# A nanobody on the N-terminal face of a bacterial MurB domain

The surface covered by this binder is a helix edge carrying two acidic side chains and a few very small ones, bordered by a strand that offers a leucine and a tyrosine. A binder here must satisfy negative charge and greasy contact side by side. The target is the FAD-binding domain of UDP-N-acetylenolpyruvoylglucosamine reductase (MurB) from Polynucleobacter asymbioticus, an enzyme of bacterial cell-wall synthesis. The binder is a nanobody of 116 residues.

Structures and outcomes alike are computed, not measured. Each change in binding reported here is a structure prediction model's rating of that variant's interface, and whether any of these designs really binds is unknown.

Target sequence: FDASAELAYEITSAEQIPEVMESIAAQKLSWRVLGGGSNVILPKVLPGATLLMNITGAEITSSNQEHSLVAVGGGVNWHDFVLWSLDNDLPGLENLALIPGTVGAAPIQNIGAYGIEVADYIDSIEAFDAHTDSFVTLPKSACHFAYRDSYFKQHPHRFIVTKVVFKLPKQ

Starting nanobody: QVQLQESGGGLVQPGGSLRLSCAASGDISRFRVLGWYRQSPGKQRELVATIAASGMEGHVYSVKGRFTISRENAKNAWYLQMNSLKPEDTGVYYCHAWRRGVPDSWGQGTQVTVSS

Predicted complex (target, then binder):
Amino acid sequence: FDASAELAYEITSAEQIPEVMESIAAQKLSWRVLGGGSNVILPKVLPGATLLMNITGAEITSSNQEHSLVAVGGGVNWHDFVLWSLDNDLPGLENLALIPGTVGAAPIQNIGAYGIEVADYIDSIEAFDAHTDSFVTLPKSACHFAYRDSYFKQHPHRFIVTKVVFKLPKQ
Amino acid sequence: QVQLQESGGGLVQPGGSLRLSCAASGDISRFRVLGWYRQSPGKQRELVATIAASGMEGHVYSVKGRFTISRENAKNAWYLQMNSLKPEDTGVYYCHAWRRGVPDSWGQGTQVTVSS
């Protein structure tokens, strides 16, 4: 291996992130977030630090007659979340089933299929902003969703998505 | 400025083990990240391992599973246990302590030589 070093941090709670980012700053490393199930392995040639996003959980945080707000950890498998939502009588995401990746990755490229996009069902996104060393909550309007694009994709190396809050219809 | 001094280096055969120690002249709990770096002949100094204030460890891929970092705040010290040593691990090993907004603290270095 040349001067490059591969380093990985498993992220299981948002509270770890400030200290992980301090460790990365101490080492002057570039960094990236990876998700995508238990079988994601670290390539031996990836330089810098890799954050493995494994924040879990799916929780209905509020509900009324028309919709529910659902807070989902960024490390949750996307397809598993779609199944979870249907098991909880929260339709809307079924046409996005089987898309690989995590809940946290889904908004970055605004995943879509069959004429719908994940942005159609997003209320807000919680993230760590590496530029300010602080947590932020961005409402949907601040995410600038477009075809396969978002504010997060437009600002690479800045945000670590920790939680996505969905607004899902009841039926 | 806290002064850092490494010890425990030496000559070892491939497959062998060494334990490096870093002794600090002051309270290491003031630092947020403690680490070990190494400089191989003809190369730039590179990261080996880190340990954060919480005890969270980071290891570069080339040493993962072979090296373990640990700390003892009460002794103002941290350690690098190096197992299954390879010739590629040869170099000068430096301990490092970091806190945002404070100049980095570095040790003087200890030589590790892995050779048959």

Both chains are numbered sequentially from their first residue. In the starting model, binder R32 (CDR1) paired with target E19 and E22, while binder V33 sat against target S23 and A26. From CDR2, T50 met target Q27, A52 and S54 met E19, and M56 reached Y9, E19 and V20. Binder W98 (CDR3) covered target E22, A25 and A26. Framework residues L47, V60 and Y61 completed the edge, against target L7 and Q27, A5, and E6 respectively.

## 1. M56N/W98K

This variant changed two large side chains. In CDR2, M56 lay against target Y9, E19 and V20, and in CDR3, W98 lay against target E22, A25 and A26. Together the substitutions were predicted to diminish binding greatly, and the starting design remained the current lead. The model no longer settled on a reliable placement, so there are no new contacts to read. A likely reason is the loss of nonpolar surface, since asparagine and lysine are both more polar than the residues they replaced.

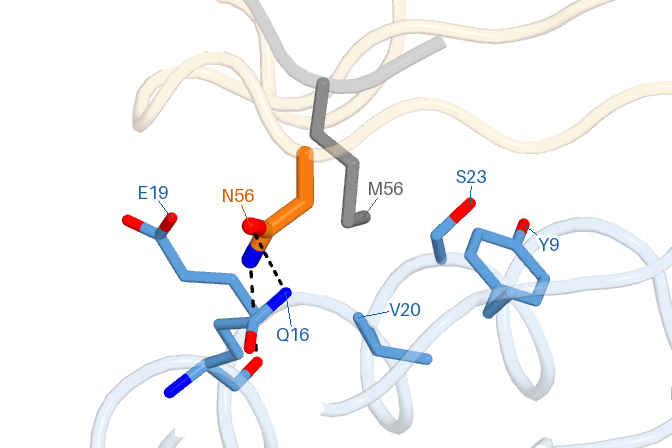
Close-up of M56N, with the old side chain gray, the new one orange and target residues Y9, Q16, E19, V20 and S23 blue. These views use one predicted model apiece and draw its polar contacts as dashes; the text follows the consensus of the predictions, so the two can differ.

## 2. R32T/T50I

Binder R32, in CDR1, formed salt bridges with target E19 and E22 and also lay against E22. Binder T50, in CDR2, rested on target Q27. With both substituted, the variant was predicted to bind far less well, and it was not carried forward. Its docking was too uncertain to assign contacts. Threonine has no charge to offer the two glutamates, which probably contributed, but the pair does not reveal how much T50I mattered.

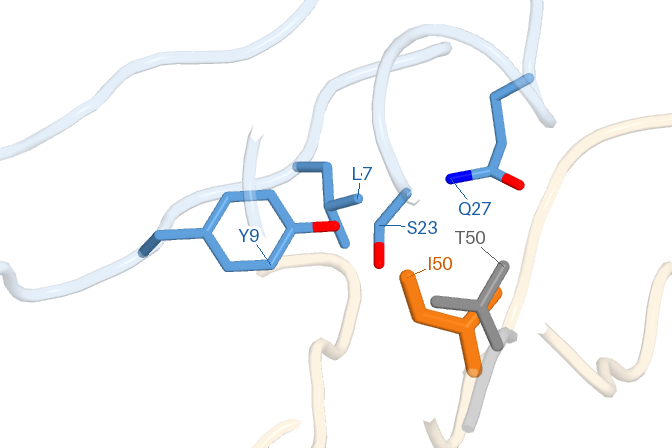
Close-up of T50I, with target residues L7, Y9, S23 and Q27.

## 3. R32Q/H59Y

Here R32 was replaced again, this time by glutamine, which is longer than threonine and still polar. The partner substitution was at H59 in CDR2, which made only slight contact with target E6 and L7. A large predicted loss of binding followed, leaving the current lead in place. The model gave no dependable position for either new side chain. Glutamine is uncharged, so a missing charge opposite E19 and E22 is again a plausible cause, with the share due to H59Y unknown.

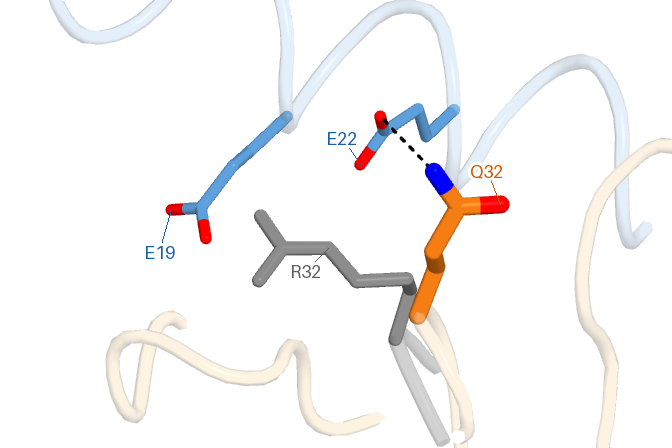
Close-up of R32Q, with target residues E19 and E22.

## 4. S54R/E57W

Both changes fell in CDR2. S54 was hydrogen-bonded to target E19 twice, once through its backbone and once through its side chain, while E57 just grazed target Y9. The variant was predicted to diminish binding severely and was set aside. No trustworthy interface emerged. Arginine's positive charge might have been expected to suit E19, so charge does not explain the result; the much greater size of both new side chains may.

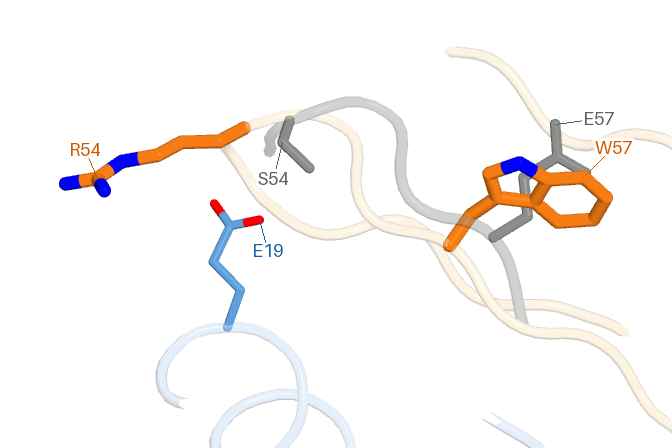
Close-up of S54R/E57W, with target residue E19.

## 5. R30S/V102S

These substitutions lay in CDR1 and CDR3. Neither R30 nor V102 held a steady contact with the target. Replacing both with serine was predicted to boost binding, a plain improvement, and this variant became the current lead. The new serines made no steady target contact either. The contacts therefore do not explain the gain, and the two substitutions cannot be separated.

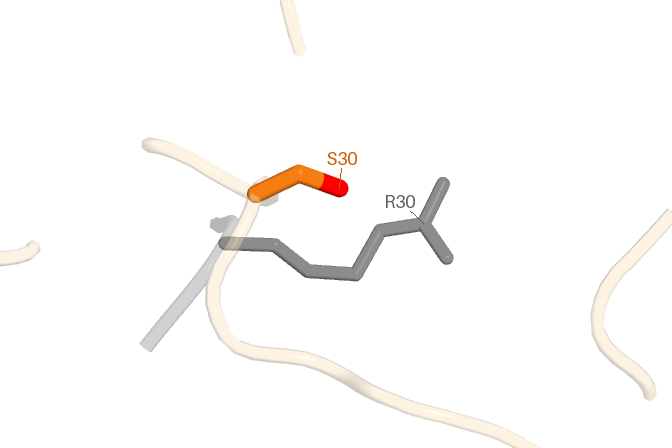
Close-up of R30S, where no target residue is close enough to be drawn.

## 6. A52L/S54F

Built on the new lead, this variant enlarged two neighboring CDR2 positions that both faced target E19. A52 lay against it, and S54 held it through the two hydrogen bonds. Predicted binding fell sharply, so the serines at 30 and 102 stayed but these changes did not. The model could not place the variant with confidence. Leucine and phenylalanine are much bulkier than alanine and serine, and crowding is a reasonable inference.

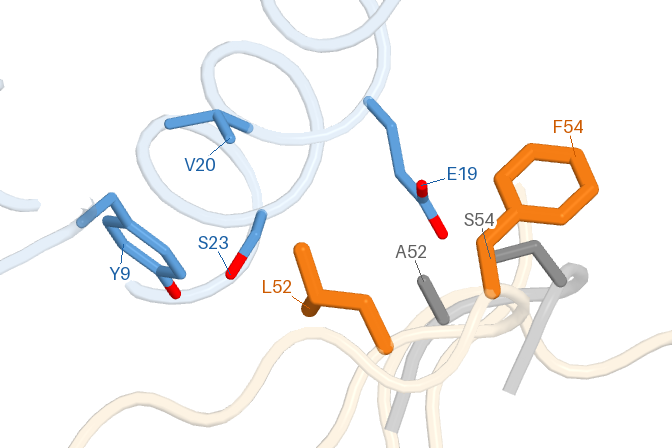
Close-up of A52L/S54F, with target residues Y9, E19, V20 and S23.

## 7. R32H/V33G

Two adjacent CDR1 residues changed together. In this comparison R32 was modelled in a salt bridge with target E22, which it also lay against, and V33 covered target S23 and A26. The pair was predicted to diminish binding by a wide margin, and the current lead was kept. Its interface could not be resolved. Histidine is mostly uncharged at neutral pH and glycine has no side chain to cover the small target residues, so either loss could have contributed.

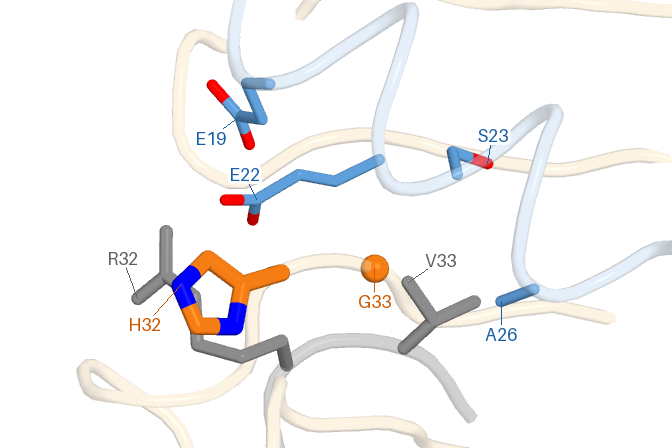
Close-up of R32H/V33G, with target residues E19, E22, S23 and A26.

## 8. T50A/A52K

In CDR2, T50 rested on target Q27 and A52 on target E19. This variant shortened the first and lengthened the second, adding a positive charge. The prediction was a steep drop in binding, and neither substitution was retained. There was no reliable pose to show where the lysine went. Its charge is opposite to that of E19, so the likelier difficulty is its size, though the loss of threonine's side chain may also have counted.

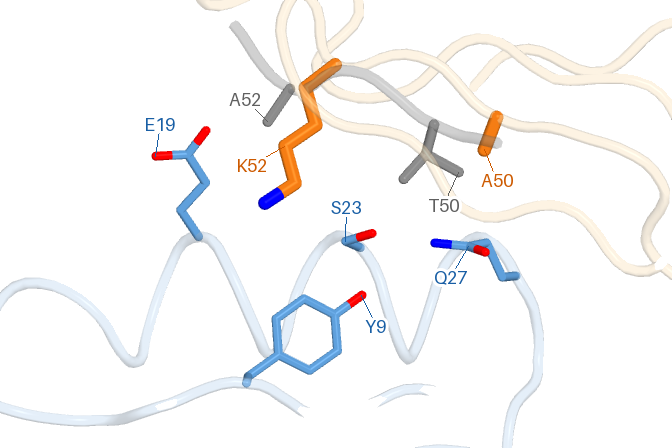
Close-up of T50A/A52K, with target residues Y9, E19, S23 and Q27.

## 9. S54M/R100E

Binder S54 kept its paired hydrogen bonds to target E19, and R100, in CDR3, formed a salt bridge with target D133. The variant put methionine at the first position and reversed the charge at the second. It was predicted to bind much more weakly, and the current lead stood. The model offered no firm arrangement. A glutamate facing D133 would set two negative charges against each other, a probable penalty, but S54M could have done harm as well.

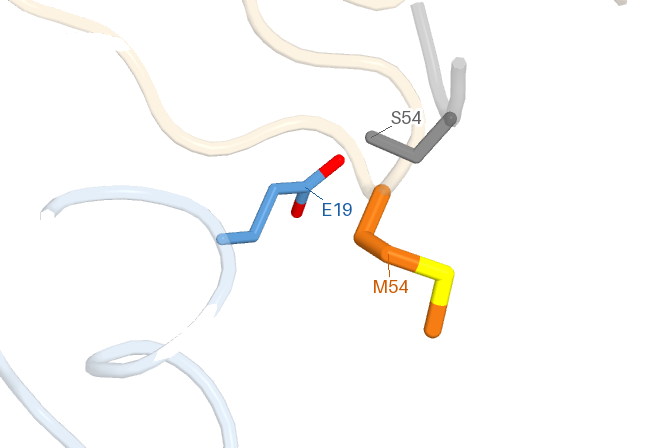
Close-up of S54M, with target residue E19.

## 10. E57T/G58A

This pair sat at the edge of CDR2. E57 only brushed target Y9, and G58 made similarly slight contact with target L7 and Y9. The substitutions were predicted to boost binding plainly, and the variant replaced the current lead. A58 now lay firmly against L7 and Y9, and binder L47 gained contact with L7, while T57 had no steady contact. Alanine's small nonpolar side chain probably suits this greasy patch, although E57T was never isolated from it.

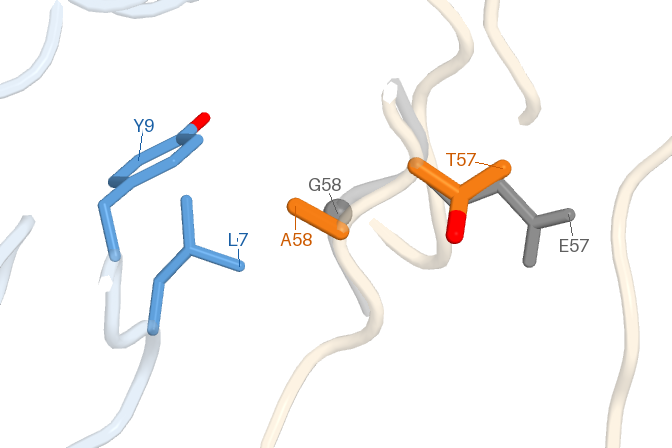
Close-up of E57T/G58A, with target residues L7 and Y9.

## 11. V33R/R100K

With T57 and A58 now in the lead, attention moves to V33, which covered target S23 and A26, and to R100, paired with target D133. One became a long charged residue, while the other exchanged one positive side chain for another. Binding was predicted to be greatly diminished, and the lead did not change. No new contacts could be assigned with confidence. Since lysine keeps the charge at position 100, the large arginine against small target residues is the more likely culprit, but not a proven one.

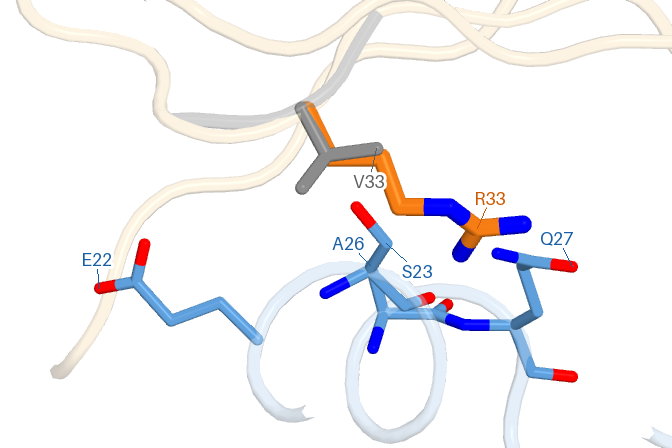
Close-up of V33R laid onto the earlier design's pose, with target residues E22, S23, A26 and Q27.

## 12. R32V/T50Y

R32 again bridged to target E19 and E22, and T50 lay on target Q27. Valine removed the charge in CDR1, while tyrosine added a large aromatic ring in CDR2. The variant was predicted to lose much of its binding and was dropped. Its placement on the target was left undefined. Valine cannot form a salt bridge, and that is the simplest explanation, with the bulk of tyrosine a possible second.

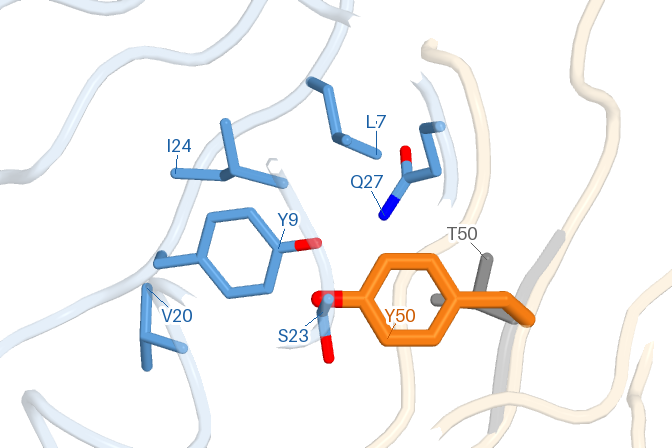
Close-up of T50Y laid onto the earlier design's pose, with target residues L7, Y9, V20, S23, I24 and Q27.

## 13. R32L/R100L

This variant replaced two arginines with leucine: R32, paired with target E19 and E22, and R100, paired with target D133. The computed effect was strongly unfavorable, and both arginines stayed in the current lead. The model did not converge on a clear interface. Leucine is uncharged, so the target's acids were probably left without their partners at both sites.

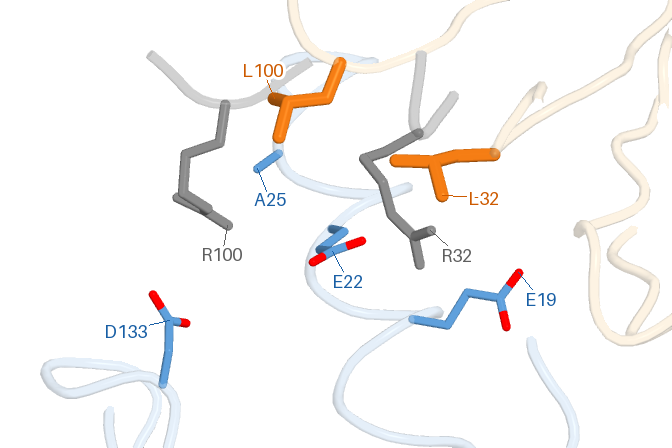
Close-up of R32L/R100L, with target residues E19, E22, A25 and D133.

## 14. S54N/A58I

S54 still held target E19 through its two hydrogen bonds, and A58 rested on target L7 and Y9. Asparagine and isoleucine are both larger than what they replaced. Predicted binding dropped heavily, and the lead was unchanged. This time the contacts could be read. N54 lay against E19 without the hydrogen bonds, and I58 touched Y9 but not L7. Binder V33 moved its contact from S23 to E22, and binder Y61 lost its backbone pairing with E6. The added bulk may have shifted the edge of the interface, though which residue began it is unclear.

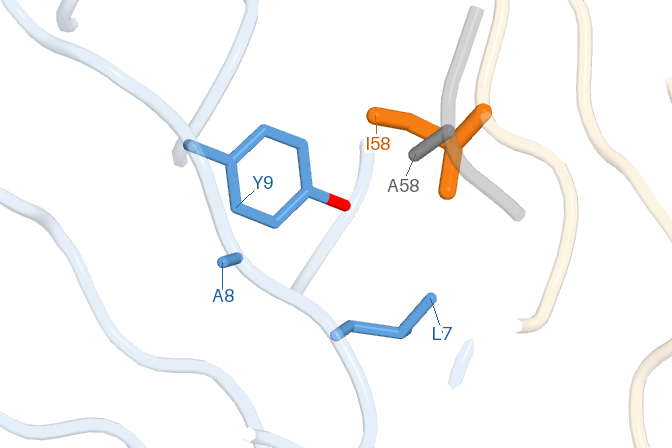
Close-up of A58I, with target residues L7, A8 and Y9.

## 15. A52R/A58I

Isoleucine at 58 returned, now beside arginine at 52. A52 lay against target E19, and A58 against L7 and Y9. The result was another large predicted decline, and both alanines were kept. No stable set of contacts came out of the model. Arginine's charge should be compatible with E19, which again points to size as the likelier problem at these two positions.

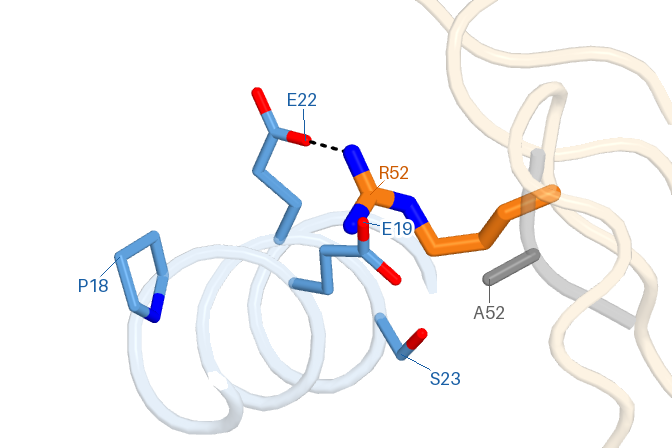
Close-up of A52R, with target residues P18, E19, E22 and S23.

## 16. S54I/R100L

S54 supplied the hydrogen bonds to target E19, and R100 the salt bridge to target D133. Both new residues were nonpolar. The variant was predicted to bind far more poorly than the current lead, which was retained. Where the new side chains would sit remained unclear. Isoleucine's side chain cannot hydrogen-bond and leucine's carries no charge, so lost polar partners are a fair inference.

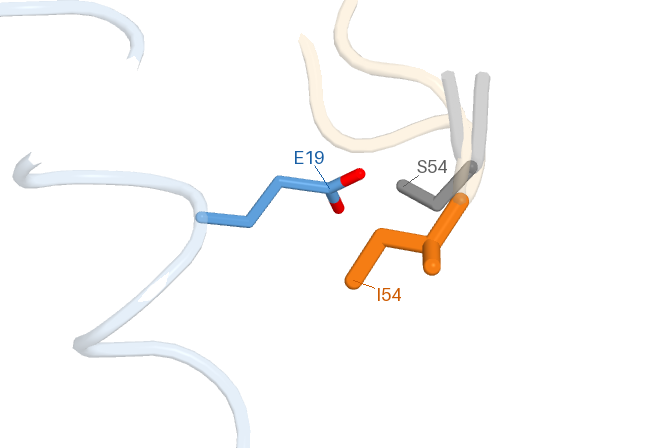
Close-up of S54I, with target residue E19.

## 17. R32K/S54N

These were the mildest exchanges at either position: lysine retains the positive charge of R32, which bridged to target E19 and E22, and asparagine retains polarity where S54 hydrogen-bonded to E19. Even so, binding was predicted to diminish drastically, and the lead held. The pose was again unreliable. Charge and polarity alone evidently do not account for this; asparagine's greater size may, but lysine's part is unresolved.

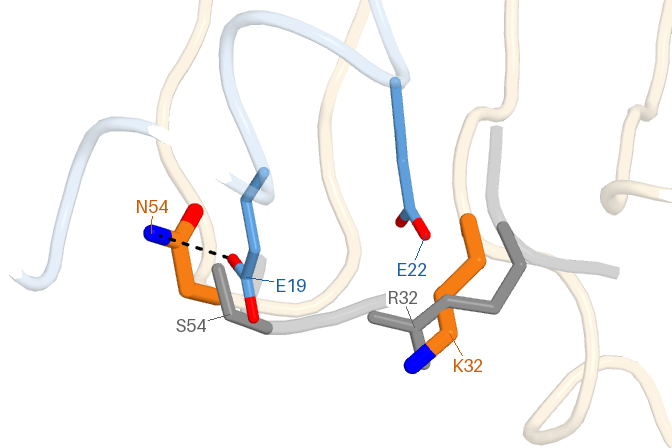
Close-up of R32K/S54N, with target residues E19 and E22.

## 18. V33G/M56F

V33 covered target S23 and A26, and M56 reached across target Y9, E19 and V20. Glycine removed one side chain, while phenylalanine replaced the flexible methionine with an aromatic ring. The model predicted a marked loss of binding, and the current lead was left as it was. It could not position the variant convincingly. Glycine's missing side chain is a plausible cause; phenylalanine is still nonpolar, so its effect is harder to judge.

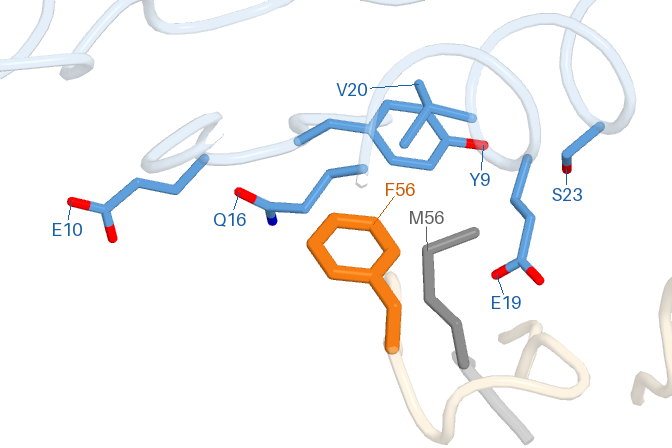
Close-up of M56F, with target residues Y9, E10, Q16, E19, V20 and S23.

## The final design

The best design overall was the variant from the tenth trial, carrying R30S/V102S and E57T/G58A. It was predicted to bind far better than the starting nanobody.

Final nanobody: QVQLQESGGGLVQPGGSLRLSCAASGDISSFRVLGWYRQSPGKQRELVATIAASGMTAHVYSVKGRFTISRENAKNAWYLQMNSLKPEDTGVYYCHAWRRGSPDSWGQGTQVTVSS

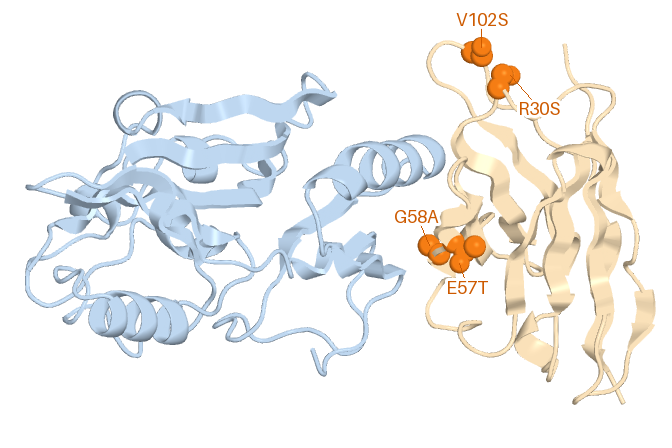
The whole final complex, with the target pale blue, the binder pale orange and the side chains that differ from the start shown as orange spheres.

## What this target wants from a binder

The predictions favor positive charge opposite the target's acids. Binder R32 faces E19 and E22, and none of its six replacements was tolerated in the combinations tried, including lysine. Arginine is therefore the safest choice, though lysine was tested only alongside S54N. R100 faces D133; glutamate, leucine and lysine all appeared in losing pairs, so arginine is favored there too, with the same caution. Binder D104 pairs with target K28 in the final model, but was never varied.

Close to E19, the predictions favor small residues. A52 failed as leucine, lysine or arginine, and S54 failed as arginine, phenylalanine, methionine, asparagine or isoleucine, always with a partner change. Serine fits that space and supplies hydrogen bonds. T50, beside Q27, did not tolerate alanine, isoleucine or tyrosine in the pairs tested, so a residue of moderate size that is also polar looks prudent.

The nonpolar contacts need matching sizes. V33 suits S23 and A26 better than glycine or arginine appeared to, M56 spans Y9, E19 and V20, and W98 covers E22 and A26. At position 58, alanine fits against L7 and Y9, while isoleucine lost in both pairings. L47 and Y61 support this edge from the framework.

What to avoid is bulk beside E19, lost or reversed charge opposite the acids, and casual changes to residues already in firm contact. Both predicted improvements altered positions with little or no target contact, whereas every losing variant changed at least one established contact. Because all substitutions came in pairs, these lessons describe combinations, and single changes would be needed to assign the effects.